Q: How does a nanobody grip a site where an acidic helix lies beside hydrophobic side chains and an exposed strand? The target is a nucleotide-binding universal stress protein of the UspA family, from Actinomycetes.

Target: MPAGPFHRILVGWDASPAAHTALVTALSLADGQGTVIARAVLTPPEHAETRGEQRRDMEAQRDWLEDQFTRSVHTAPTRGAHVRLEWGEHTDVPDDLRTCATDHGCDLVVVGRHGEDSRLRIAGLGPVARAMVQDTDLPVLLVSATATR

Starting nanobody: DVQLVESGGGLVQPGGSLRLSCAASGFSSNIRGSGWFRQAPGKEREFIGAIIRRSGLTYYADSEQGRFTISRDNSKNTLYLQMNSLRPEDTAVYYCAKTNTVPLPIILPDEVDYWGQGTLVTVSS

Here is the predicted structure of the unmutated complex.
């Protein structure tokens, strides 16, 4: 079988168990010279007190998401694919992801079926997953938190 | 503004060793990775290896397996490249690079936000 068919894959990254699975899945689906872009969308705190406090909060979120991303990639085979982490600052997560996918010329979007607490939301799709399926012109792959158990 | 100055280049015999340094001045909280490239005469810049700022994890181009080691001294804001078992093919200008991108597994040249001016390494048989 040839290597994976996709050249540029967007992964929604919130460091949830499903997002870790999405990243590993994307790495397996990328061709050997492809790119996997993990996009983490940061939401400013609603009760932001000062610009300094808001910035510190956002920096902490960035650092934590980077640390989780690095651990996930470090343990996964990349098969030569280039892997990148990007940040967006947006209140509309699906719109940020779609825009990022378009701007990078992605040919696949991979997101978790649920966000950070996927085990407690077994009954349905998380809001990001639903919005991506409804409004995205690209193939969208939904993944569950654990593929192998 | 961030400035990068490489040093430590020079003439070395095949089989020898050399350590390059990259002193950084200035500060940017956006820098996420650092690394080394080289450019041999008539060739494009080639990635050698990178270190992720936060984790300290290092990654190397396949062609450099085991001969080169990246390290850093954060108290001196300095990045190092230890090169062992040097060969004539290692003759090149060596560049320090810093990027706002988390470099996994490599830094692409168009992702580099800050370049040094380069230091020449000549390996003469």
């Amino acid at each position: 079988m040839p290597a994976g068919p996709f050249h540029r894959i967007l992964v929604g990254w919130d460091a949830s168990p499903a997002a870790h699975t999405a990243l590993v899945t994307a790495l397996s689906l990328a061709d050997g010279q492809g790119t996997v872009i993990a996009r983490a969308v940061l939401t400013p705190p609603e009760h932001a007190e000062t610009r300094g406090e808001q910035r510190r909060d956002m920096e902490a979120q960035r650092d934590w998401l980077e640390d989780q991303f690095t651990r996930s990639v470090h343990t996964a085979p990349t098969r030569g694919a280039h892997v990148r982490l990007e940040w967006g600052e947006h209140t509309d997560v699906p719109d940020d992801l779609r825009t990022c996918a378009t701007d990078h010329g992605c040919d696949l979007v991979v997101v978790g079926r649920h966000g950070e607490d996927s085990r407690l939301r077994i009954a349905g799709l998380g809001p990001v997953a639903r919005a991506m399926v409804q409004d995205t012109d690209l193939p969208v792959l939904l993944v569950s938190a654990t593929a192998t158990r | 503004d961030v400035q990068l100055v490489e040093s430590g280049g020079g003439l070395v015999q095949p089989g020898g060793s050399l350590r390059l340094s990259c002193a950084a001045s200035g500060f940017s909280s956006n820098i996420r990775g650092s690394g080394w490239f080289r450019q041999a005469p008539g060739k494009e810049r080639e990635f050698i290896g990178a270190i992720i700022r936060r984790s300290g994890l290092t990654y190397y181009a396949d062609s450099e397996q085991g001969r080169f080691t990246i390290s850093r001294d954060n108290s001196k804001n300095t990045l190092y490249l230890q090169m062992n078992s040097l060969r004539p093919e290692d003759t090149a200008v060596y560049y320090c690079a810093k990027t706002n991108t988390v470099p996994l597994p490599i830094i692409l040249p168009d992702e580099v936000d800050y370049w040094g001016q380069g230091t020449l390494v000549t390996v003469s048989s």

A: Variants offer clues, though all structures and binding effects here are computed, not measured. Numbering runs sequentially along each chain, without an antibody scheme. Mutations are always in the nanobody, made on the template, meaning the best design so far.

Q: What comes of Y to L at position 59, P to Y at 105, I to L at 106 and L to I at 108?

A: The predicted effect is strongly negative. In the template, CDR3's P105 and L108 rest against target H82, which I106 grazes, while CDR2's Y59 brushes target H74. The variant has no reliable pose, so the cause is unclear.

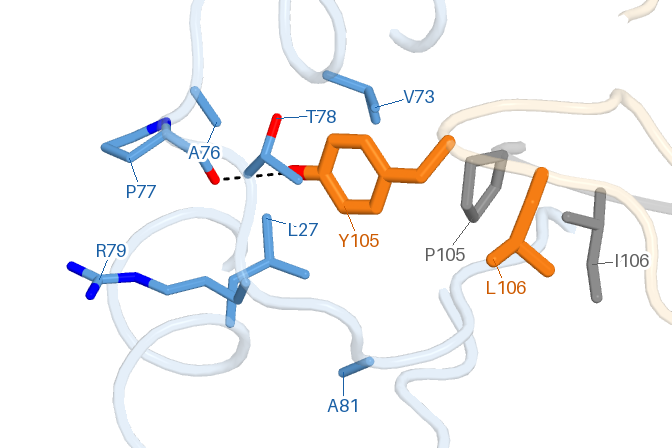
P to Y at 105 and I to L at 106 near target V73, T78 and A81, with old side chains gray, new ones orange and target residues blue. Throughout, dashed lines are the polar contacts of just the one model drawn; the text goes by what most predictions agree on, which may be fewer bonds.

Q: And R to K at position 54, I to T at 107 and L to R at 108?

A: These are predicted to diminish binding. CDR2's R54 forms salt bridges with target D63 and D67, while I107 has no stable contact. Lysine may bridge two acids less well, but the pose is uncertain and L108 changes too.

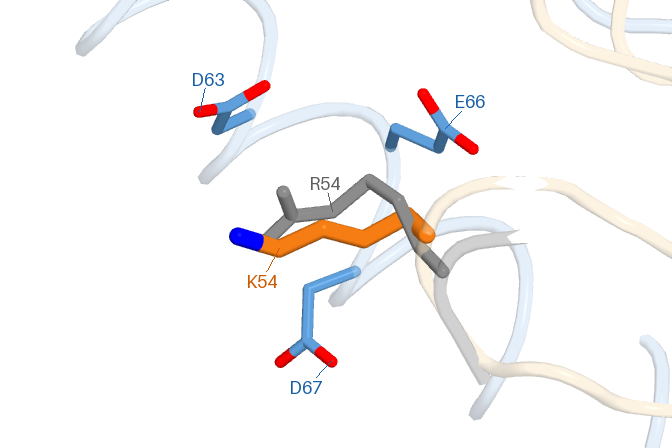
R to K at 54, beside target D63, E66 and D67.

Q: What about R to N at position 54, L to Y at 57 and E to R at 111?

A: The predicted effect is large and negative. Originally, L57 lies against target H74 and CDR3's E111 pairs with target R84. No dependable pose emerges, but neutralizing one charge and reversing another plausibly removes salt bridges.

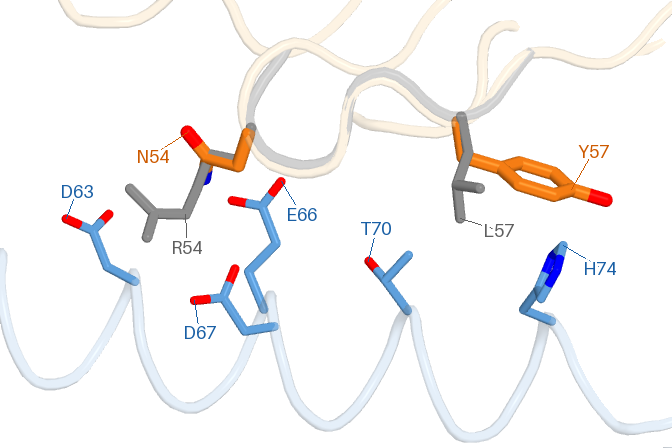
R to N at 54 and L to Y at 57, overlaid on the template's pose near target D63, D67 and H74.

Q: What does L to M at position 108 do alone?

A: It is predicted to diminish binding. Branched leucine may fit target H82 better than flexible methionine, though the variant cannot be placed confidently.

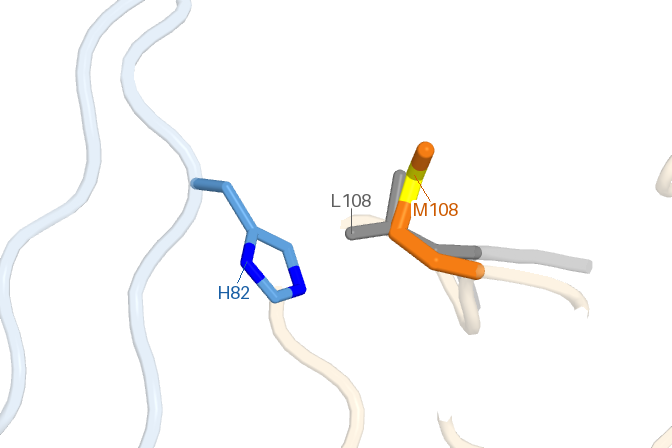
L to M at 108, beside target H82.

Q: How about R to K at position 32, L to W at 57 and I to N at 106?

A: The predicted effect is positive, and this design becomes the template. In CDR1, R32 pairs with target E66 but sits near the like-charged target R62; K32 only grazes target E66 and W87. W57 keeps the contact with target H74, and polar N106 gains a hydrogen bond to target H82. Any of these might contribute.

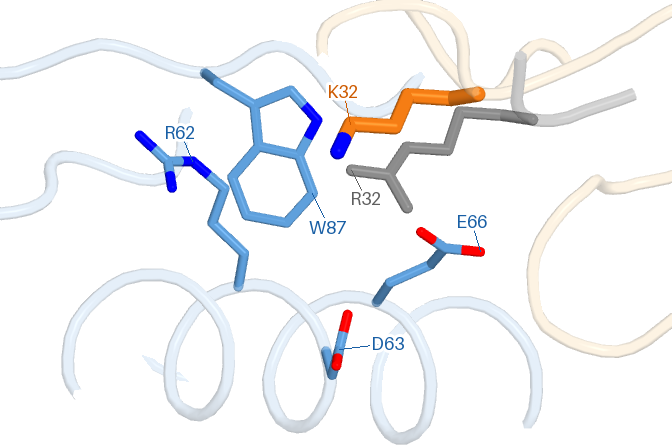
R to K at 32, among target R62, D63, E66 and W87.

Q: Next, R to S at position 54, N to S at 100, V to G at 102 and N to Q at 106?

A: Predicted binding diminishes sharply. N100 has no steady partner, but serine probably forfeits R54's salt bridges, glycine loses V102's packing against target E66, and glutamine may misplace N106's hydrogen bond. No trustworthy pose confirms this.

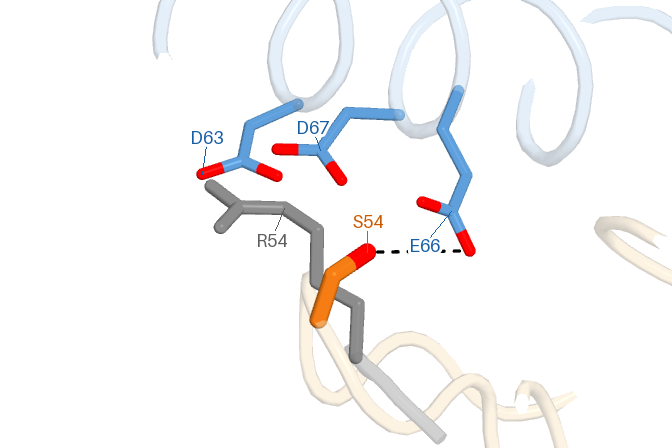
R to S at 54, near target D63, E66 and D67.

Q: And T to I at position 101?

A: This is predicted to boost binding, and it joins the template. Both side chains lie against target R84, so the contacts don't explain the gain. Isoleucine in this CDR3 position may better cover arginine's nonpolar stem.

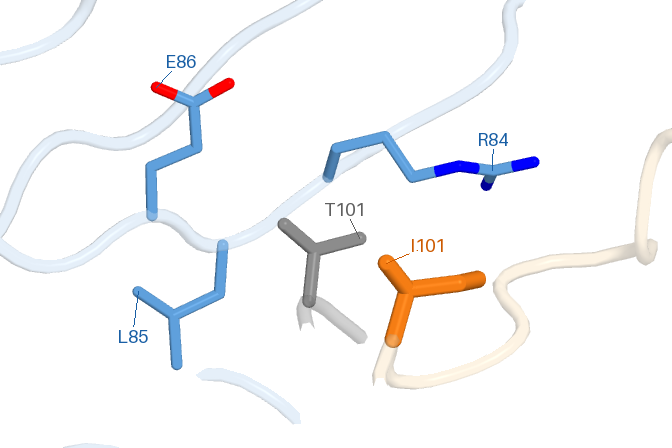
T to I at 101, alongside target R84, L85 and E86.

Q: What of R to K at position 54, L to F at 104, N to V at 106 and E to D at 111?

A: The predicted effect is strongly negative. K54 loses both salt bridges, V106 loses hydrogen bonds to target H82 and R84, and K32 loses the template's bridge to target E66. In CDR3, F104 trades target F69 for T78, while D111 still pairs with target R84. The polar losses are a likely cause.

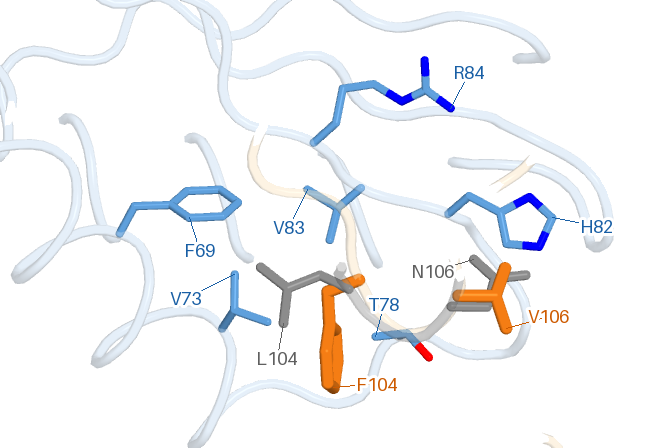
L to F at 104 and N to V at 106, near target F69, V73, H82 and R84.

Q: Suppose we take R to S at position 54, L to I at 104 and E to H at 111?

A: That is predicted to diminish binding greatly. L104 nestles among target F69, V73 and V83, where isoleucine branches differently, and salt bridges at 54 and 111 probably disappear. The pose is unresolved.

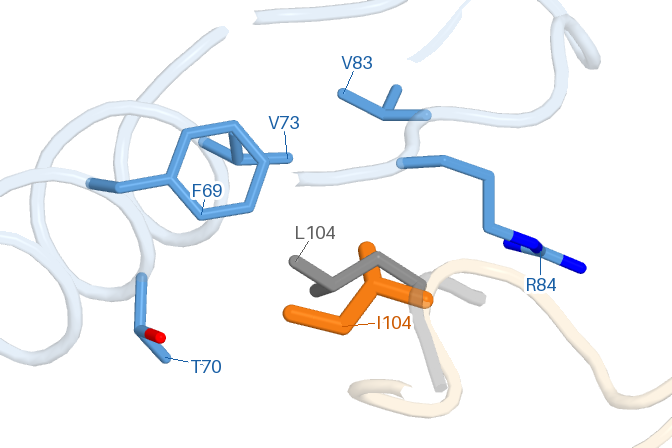
L to I at 104, overlaid on the template's pose near target F69, V73 and V83.

Q: What about just G to R at position 33?

A: Its predicted effect is strongly negative. Glycine has no lasting contact, and arginine gains a salt bridge to target E66. However, the nanobody shifts: W57 and Y59 lose their hold on target H74, and R54 stops packing against E66. Those losses apparently outweigh the gain.

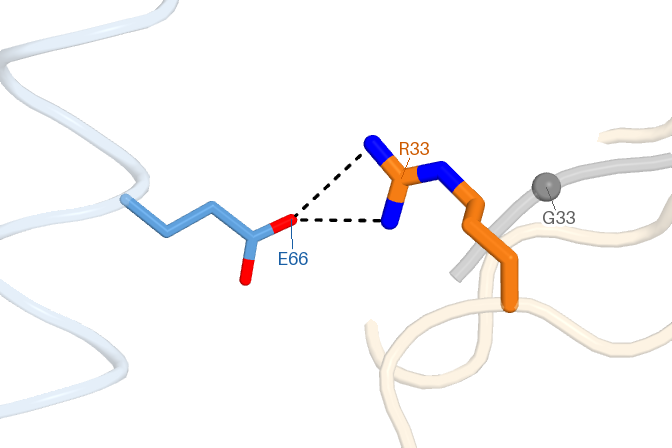
G to R at 33, beside target E66.

Q: And W to L at position 57, L to P at 104, N to G at 106 and E to D at 111?

A: Predicted binding is much diminished, with no convincing pose. W57 covers target T70, R71 and H74, and L104 hydrogen-bonds to target V83, backbone to backbone. Proline lacks an amide hydrogen and could disrupt that pairing, while glycine removes N106's polar side chain.

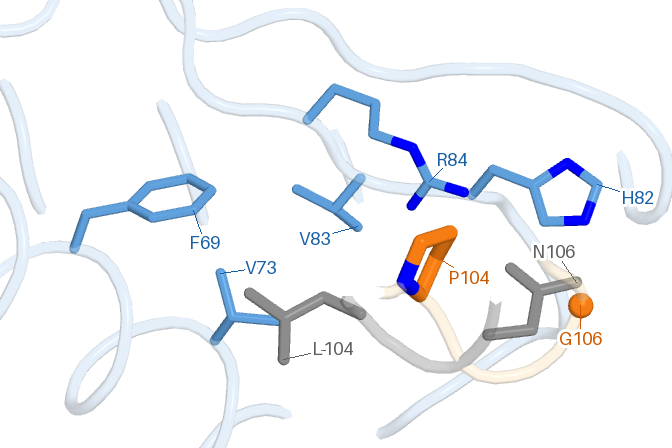
L to P at 104 and N to G at 106, overlaid on the template's pose near target H82, V83 and R84.

Q: How do Y to R at position 59, V to G at 102 and P to L at 105 fare?

A: They have a large negative predicted effect. Y59's hydrogen bond to target H74 and V102's packing on target E66 are at stake; P105 only skims target A81 and H82. Adding glycine and removing proline may loosen CDR3, though the pose is undetermined.

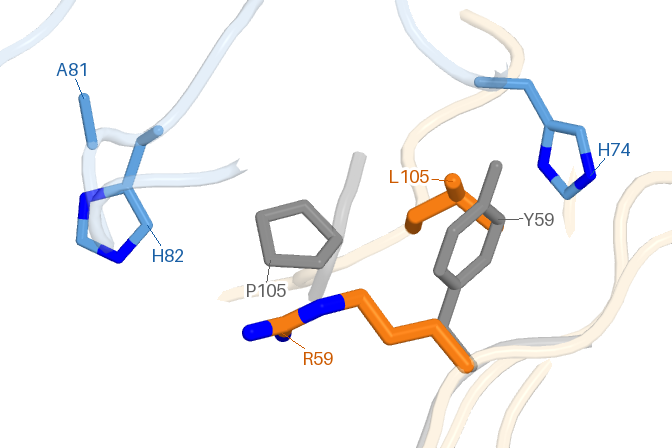
P to L at 105 and Y to R at 59, overlaid on the template's pose near target H74, A81 and H82.

Q: Then R to S at position 54, S to N at 55, Y to F at 59 and I to V at 101?

A: These are predicted to diminish binding substantially. S55 merely brushes target T70, but the other mutations remove R54's charge, Y59's hydrogen-bonding hydroxyl and some bulk against target R84. Their shares cannot be separated, and no firm pose results.

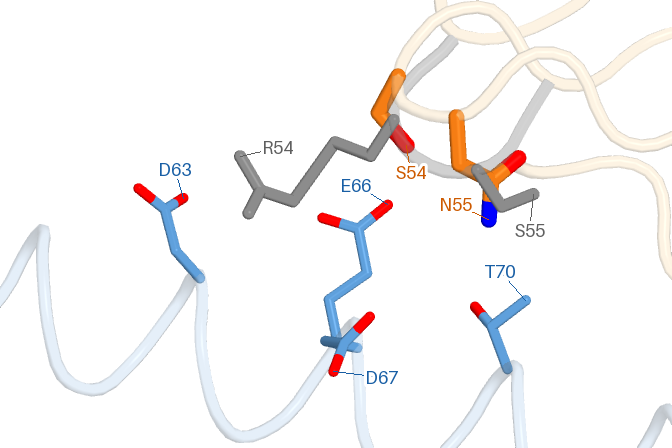
R to S at 54 and S to N at 55, near target D63, D67 and T70.

Q: What about K to R at position 32, G to R at 33, W to I at 57 and L to F at 104?

A: The predicted effect is positive, making this the template. The pose shifts, and both arginines pair with target E66, with R32 also reaching target D63, R62 and W87. F104 adds target T70 to leucine's packing partners and keeps the backbone bond to target V83. I57 has no steady contact, and hydrogen bonds from Y59 to target H74 and N106 to target H82 vanish. Since R33 alone is unfavorable, its value seems to depend on the accompanying mutations.

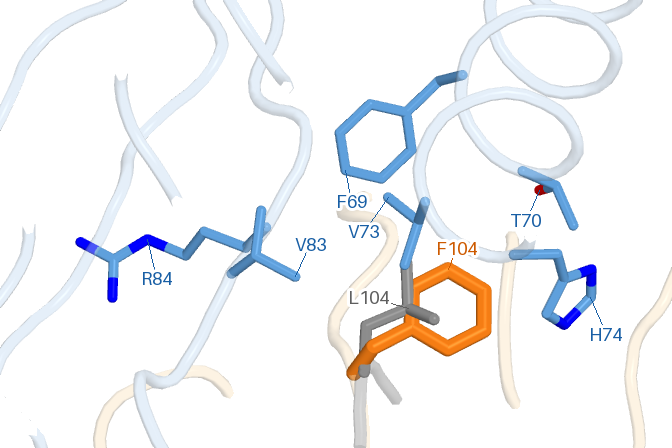
L to F at 104, among target F69, T70, V73 and V83.

Q: And R to E at position 32?

A: The predicted effect is strongly negative. Glutamate pairs with target R62 and hydrogen-bonds to target W87, but gives up both bridges to the acids and sits near target E66, probably repelling it. F104 also slips off target F69 and T70.

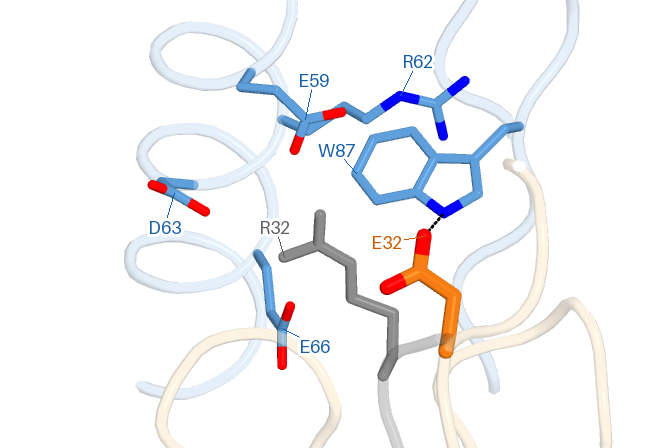
R to E at 32, among target R62, D63, E66 and W87.

Q: Which design comes out best?

A: The template carrying R33, I57, I101, F104 and N106, with position 32 back to arginine. It has a confidently modelled interface and is predicted to bind far better than the start.

Its sequence: DVQLVESGGGLVQPGGSLRLSCAASGFSSNIRRSGWFRQAPGKEREFIGAIIRRSGITYYADSEQGRFTISRDNSKNTLYLQMNSLRPEDTAVYYCAKTNIVPFPNILPDEVDYWGQGTLVTVSS

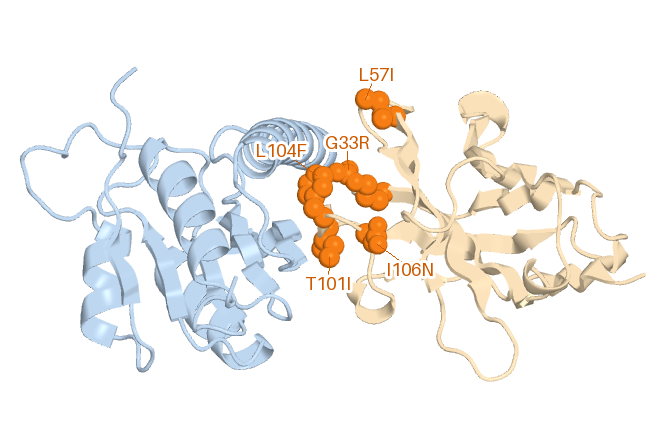
The whole final complex, with the target pale blue, the nanobody pale orange and side chains differing from the start as orange spheres.

Q: So what does this target want from a binder?

A: The predictions favor arginines at 32 and 54 facing the target's acidic D63, E66 and D67, with another at 33 only in a suitable combination. They favor hydrophobic side chains at 101, 102 and 104, with the backbone of 102 and 104 pairing to target L85 and V83. Leucine at 108 suits target H82, and an acid at 111 suits target R84.

They disfavor an acid at 32 and methionine at 108. Every design that replaces R54 or E111, or puts glycine at 102 or proline at 104, also fares worse, although those mutations never appear alone.